User: The target is HypA, a bacterial hydrogenase maturation factor, and the binder is a 72-residue miniprotein.

Target sequence: MHELGVVIEVVKTVEKVAVEQQLTKIDTVILQIGELSSMIPRYVEQCYPAAVDGTILEGTNLKIEVLPGNALCKECNKVFNLIQNNSKCPHCGSNDFEIISGREFFIKEIVAY

Starting binder: QPPPIRYEPHVMLMRSPFSGGRPQLMVILRESEGDRIRLRFQQFEVPEDEVPEVRRALVEAMEEYVRELRRQ

Where is the site?

Expert: It spans a target helix, from V6 to Q21, the loop residue L23, and a strand from F105 to Y113. The binder's third strand pairs with that strand, while its first two strands and a loop face the helix. All structures and effects here come from computational prediction, so real binding may differ.

User: What does L39F do to the binder?

Expert: L39, on the third strand, packs against target Q21 and I110 and shares a backbone hydrogen bond with I110. The replacement is predicted to weaken binding greatly. F39 keeps those contacts and reaches target L23, but binder I37 loses L23, suggesting that the ring crowds its neighbor.

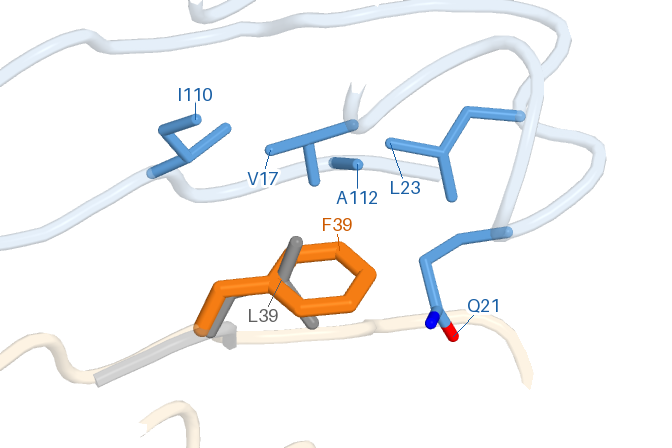
L39F, with the old side chain gray, the new one orange, and target residues including Q21, L23 and I110 blue. Only one of the repeated predictions is pictured each time, with dashes for its possible hydrogen bonds; the description keeps to bonds found in a majority of the models.

User: What about H10A+F18L?

Expert: Binder H10, on the first strand, rests against target Q21, and loop residue F18 against target V6 and E9. This mutant is predicted to bind better and becomes the parent sequence, the base for further replacements. A10 only grazes Q21, while L18 keeps both partners. Leucine may fit the helix more easily, but either change could be responsible.

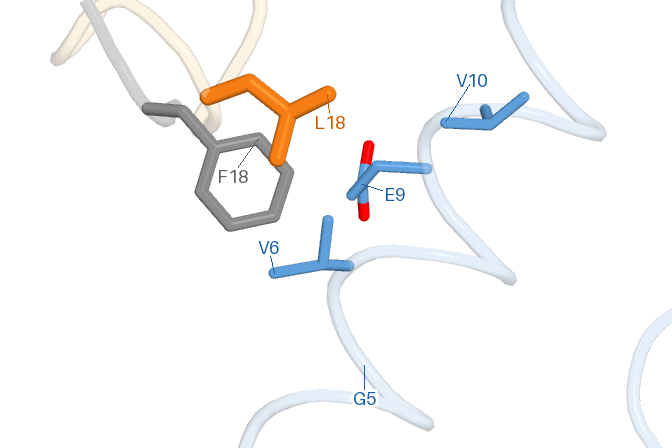
F18L beside target V6, E9 and V10.

User: And L39F+R40F?

Expert: Binder L39 sits against target Q21 and I110, while R40 just brushes target K108 and E109. The pair is predicted to be very damaging. F40 lies against E109, but binder R38 loses that packing, and F39 again takes target L23 from binder I37. L39F alone could explain the decline.

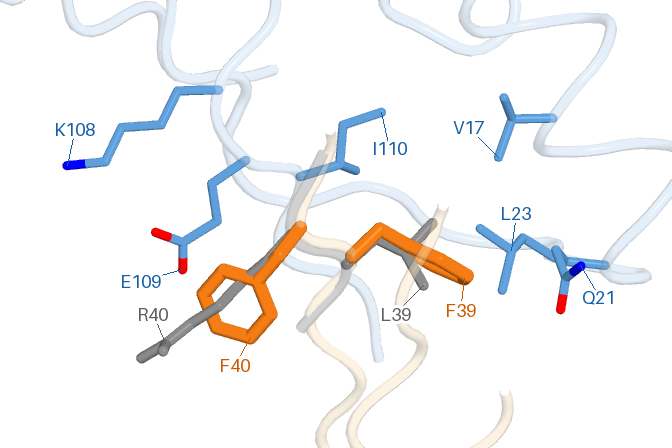
L39F+R40F near target L23, E109 and I110.

User: How does S16T fare?

Expert: Binder S16, in the loop, makes slight contact with target E9. Threonine is predicted to be tolerated, with no real change, so the parent sequence stays. It skims target T13 instead, apparently adding little.

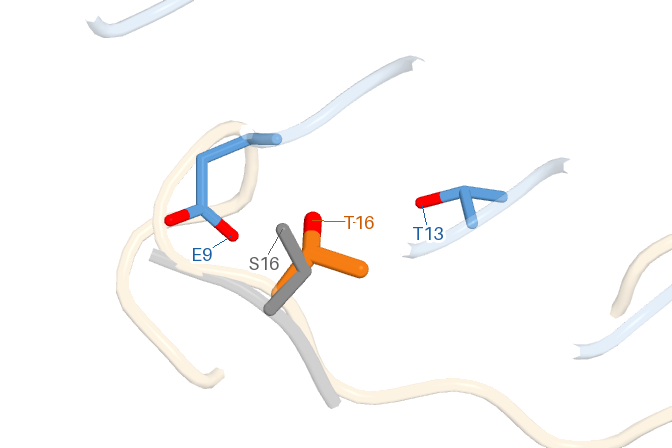
S16T with target E9 and T13.

User: What happens with A10D+M12L+L39F+R40L?

Expert: Binder A10 grazes target Q21, and M12, on the first strand, spans target K16, V17 and E20. L39 and R40 still face the target strand. The mutant is predicted to bind far worse. D10 remains peripheral, L12 holds only E20, and L40 meets target E109. F39 once more displaces binder I37 from target L23, making it the likeliest cause, though the shorter reach of L12 may contribute.

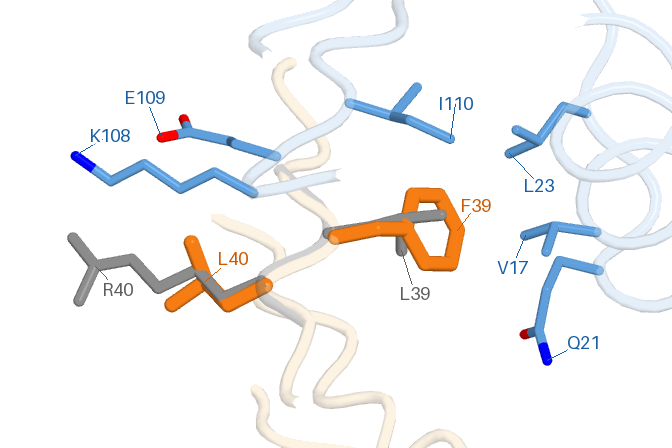
L39F+R40L near target Q21, L23, E109 and I110.

User: What about R30P?

Expert: Binder R30, on the second strand, hydrogen-bonds to both the side chain and backbone of target Q21. Proline is predicted to weaken binding severely. It makes no lasting target contact, and binder M12, M14 and L18 each lose a helix contact, although new contacts form elsewhere. Proline cannot donate hydrogen bonds and probably distorts the strand too.

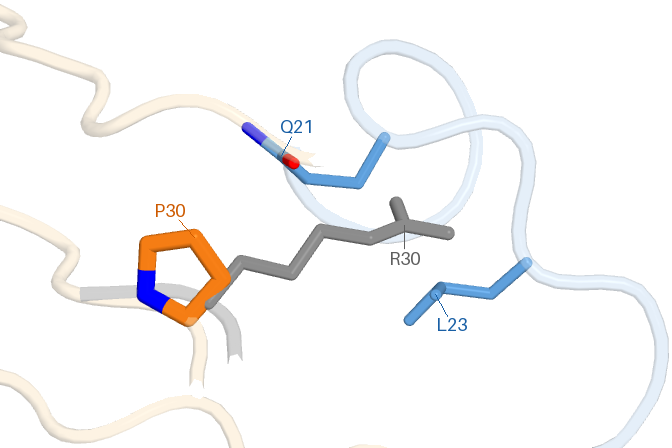
R30P beside target Q21 and L23.

User: And F41L?

Expert: Binder F41, on the third strand, touches target V17 and I107 through I110, with a backbone hydrogen bond to K108. Leucine is predicted to be advantageous and enters the parent sequence. It gives up V17 and E109 but keeps the rest, while binder M26 gains V17 and I28 gains target Q21. The smaller side chain may let the second strand settle against the helix.

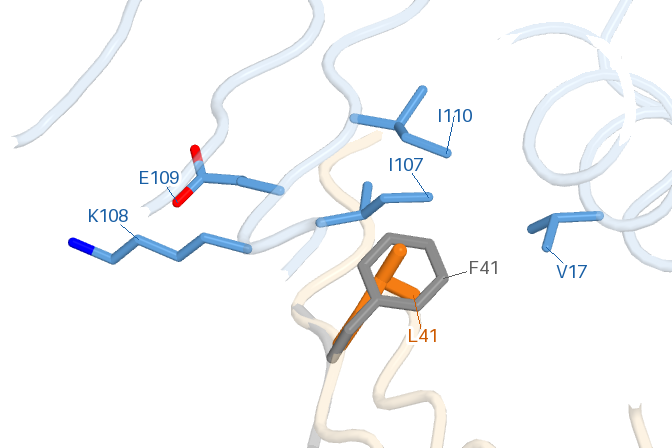
F41L among target V17, I107, K108 and I110.

User: What does M14L+S16T+P17G+D35E do?

Expert: Binder M14 lies on target T13 and K16, P17 packs on target E9, and S16 brushes it. D35, in another loop, skims target A112 and Y113. Together the replacements are predicted to strengthen binding, and all are carried forward. L14 keeps only K16, while T16 and E35 stay marginal. The G17 backbone hydrogen-bonds to E9, and binder L18 shifts from target V6 to V10. Glycine's flexibility may let the loop reseat, but its effect is not isolated.

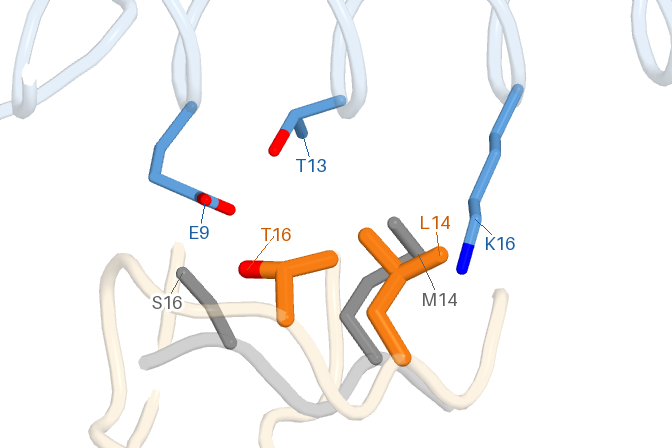
M14L+S16T with target E9, T13 and K16.

User: How about L18Q?

Expert: Binder L18 now rests on target E9 and V10. With glutamine, the binder is predicted to bind worse. Q18 keeps E9 but loses V10, and binder Q43 lets go of target I107. A polar amide probably covers valine less well than leucine does.

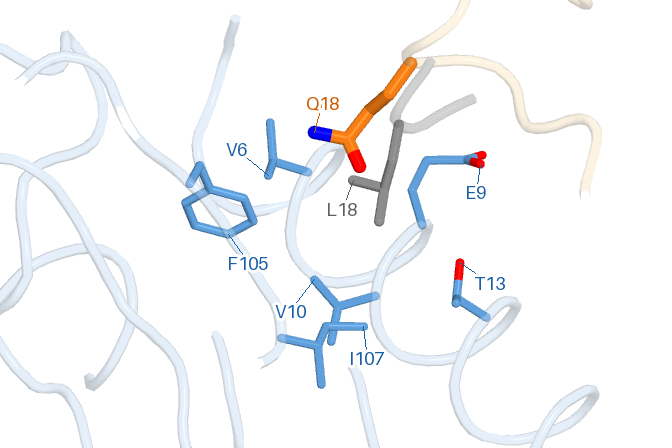
L18Q near target E9, V10 and I107.

User: And Q43S?

Expert: Binder Q43, on the third strand, packs against target F106 and I107 and hydrogen-bonds to the I107 backbone. Serine is predicted to be damaging. It holds none of these contacts, presumably because it is too short.

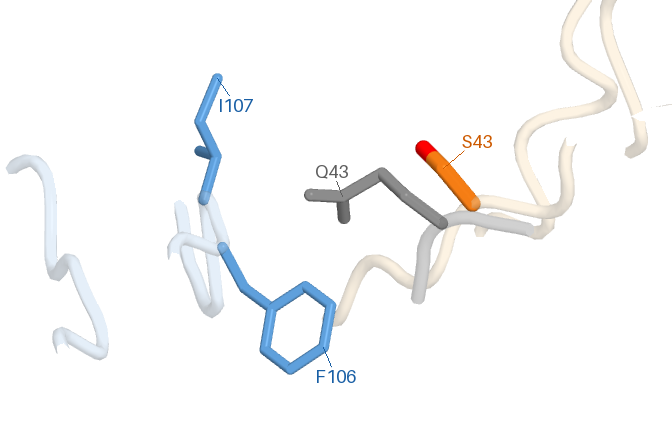
Q43S beside target F106 and I107.

User: What about R36Q+R40L+L41F+Q43I?

Expert: All four lie on the binder's third strand. R36 brushes target V111 through Y113, and R40 now forms a salt bridge with E109. L41 contacts I107, K108 and I110, and Q43 holds F106 and I107. The combination is predicted to weaken binding. Q36 gains a hydrogen bond to Y113, but L40 cannot make the salt bridge and I43 disengages. F41 regains target V17 while binder I28 loses target Q21, reversing an earlier gain. Any of these losses could contribute.

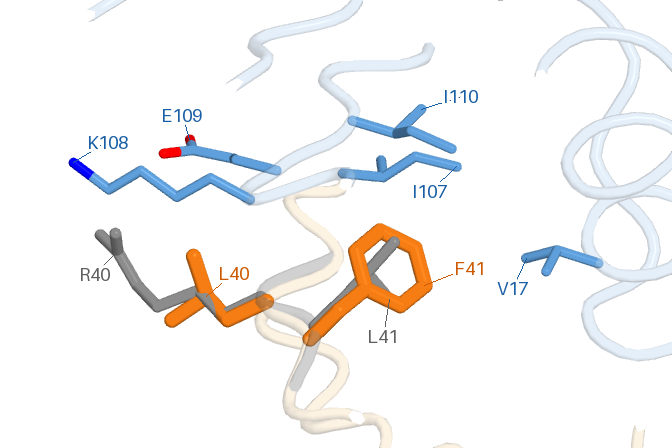
R40L+L41F near target V17, I107, E109 and I110.

User: How does A10S+L18F+R30K+E35D fare?

Expert: Binder A10 grazes target Q21, which R30 hydrogen-bonds twice. L18 covers target E9 and V10, and E35 skims A112 and Y113. This set is predicted to bind worse. S10 gains a hydrogen bond to Q21, F18 adds target V6 and F105, and D35 stays peripheral. However, K30 keeps only the bond to the Q21 backbone, and binder Q43 loses packing on target I107. Those losses may outweigh the added contacts.

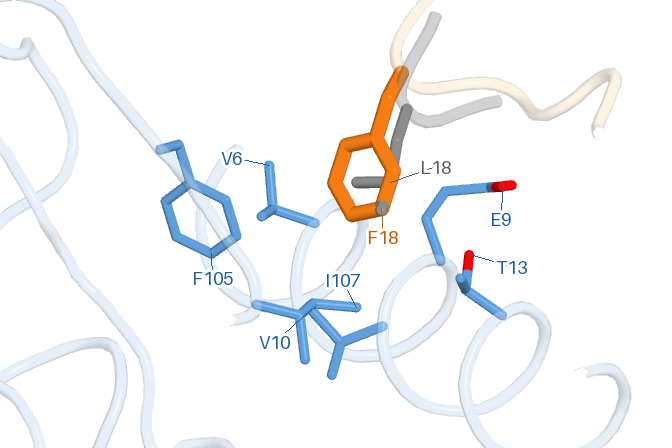
L18F among target V6, E9, V10 and F105.

User: And L14F+E35Y+R40P+L41V?

Expert: Binder L14 touches target K16, and E35 brushes A112 and Y113. R40 pairs with target E109, and L41 packs on I107, K108 and I110. The mutant is predicted to be highly damaging. F14 adds target T13 and Y35 changes little, but P40 loses the salt bridge and V41 retains only its backbone hydrogen bond. Proline probably strains the paired strand, and valine may be too short, though their effects cannot be separated.

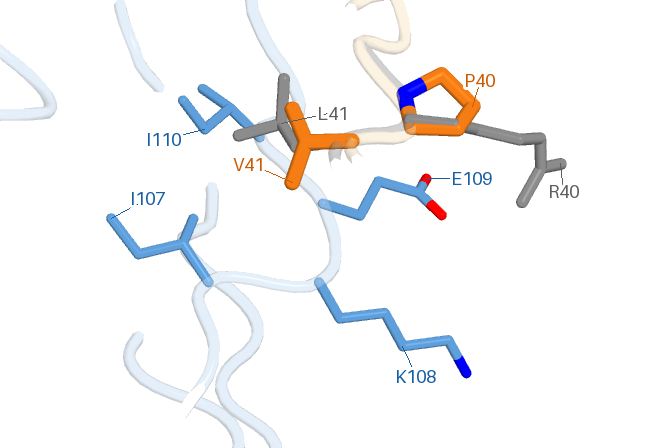
R40P+L41V along target I107, K108, E109 and I110.

User: What does R15L+L18A do?

Expert: In the binder's loop, R15 grazes target K16, while L18 lies on target E9 and V10. These replacements are predicted to weaken binding. L15 remains marginal, A18 loses steady contact, and binder G17 no longer hydrogen-bonds to E9. Alanine seems too small to hold the loop on the helix.

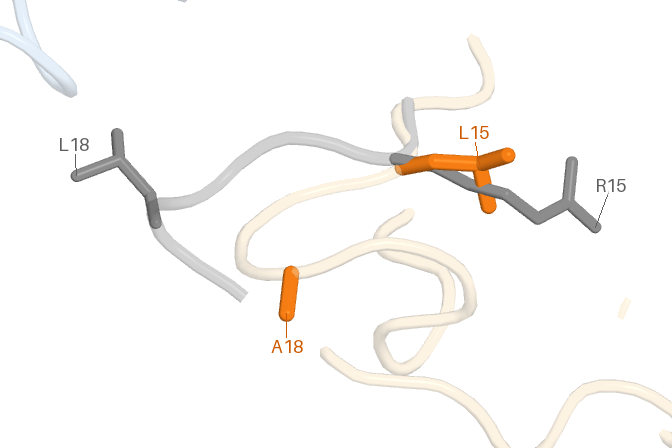
R15L+L18A, with the old binder overlaid on the new pose and no target residue near enough to draw.

User: What about L39D?

Expert: Binder L39 still packs against target Q21 and I110. Aspartate is predicted to bind much worse. No reliable bound arrangement emerges, so its contacts are unknown. Burying a negative charge beside isoleucine is probably costly.

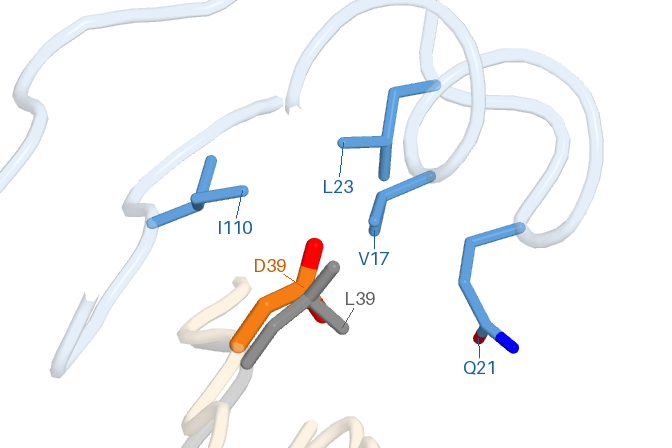
L39D overlaid on the parent sequence's pose, near target V17, Q21, L23 and I110.

User: And E35K?

Expert: Binder E35 lightly touches target A112 and Y113. The charge reversal is predicted to be tolerated, with no clear gain, and the parent sequence is retained. K35 is equally peripheral, which probably explains why charge matters little here.

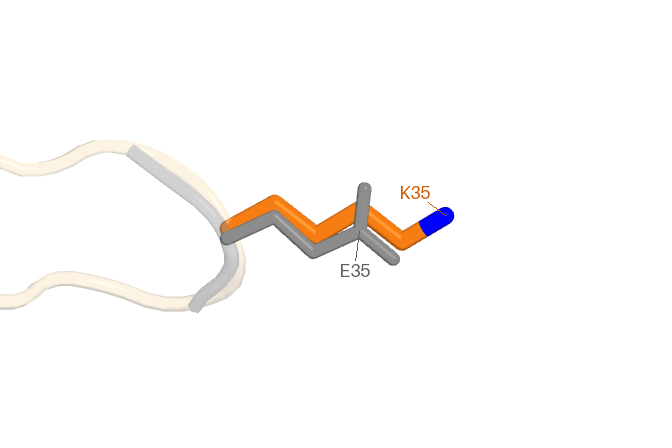
E35K, with no target residue near enough to draw.

User: Which design is best overall?

Expert: The one carrying H10A+M14L+S16T+P17G+F18L+D35E+F41L. It is predicted to bind far better than the start, with a confidently modelled interface.

Final binder: QPPPIRYEPAVMLLRTGLSGGRPQLMVILRESEGERIRLRLQQFEVPEDEVPEVRRALVEAMEEYVRELRRQ

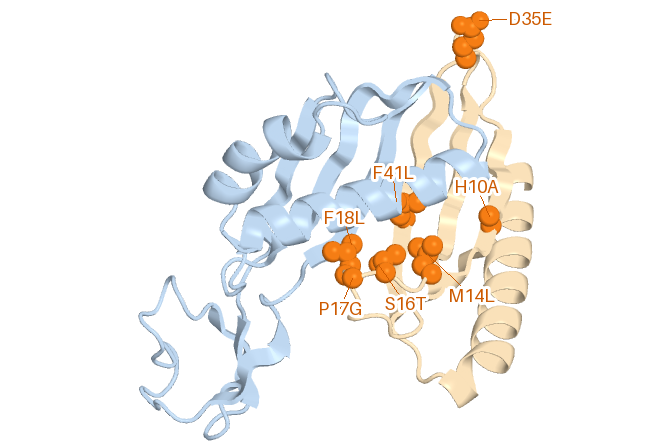
The final complex, with the target pale blue, the binder pale orange and the changed side chains as orange spheres.

User: What does this target want from a binder?

Expert: The predictions favor a strand whose backbone pairs with target K108, I110 and A112 through binder L41, L39 and I37. Leucine suits both 39 and 41, where phenylalanine does worse despite touching more residues. Binder R38 and R40 complement the negative charge of target E109, and Q43 has the length and polarity to hold target F106 and I107.

Along the helix, they favor binder R30 hydrogen-bonding to target Q21, with nonpolar M12, L14, M26 and I28 covering the surface from target K16 to Q21. In the loop, leucine at binder 18 covers target V10, while the G17 backbone bonds to target E9. Binder positions 16 and 35 accept the alternatives tried singly.

The predictions argue against a ring or negative charge at binder 39, proline in the contacting strands, a polar or tiny side chain at 18, and a short one at 43.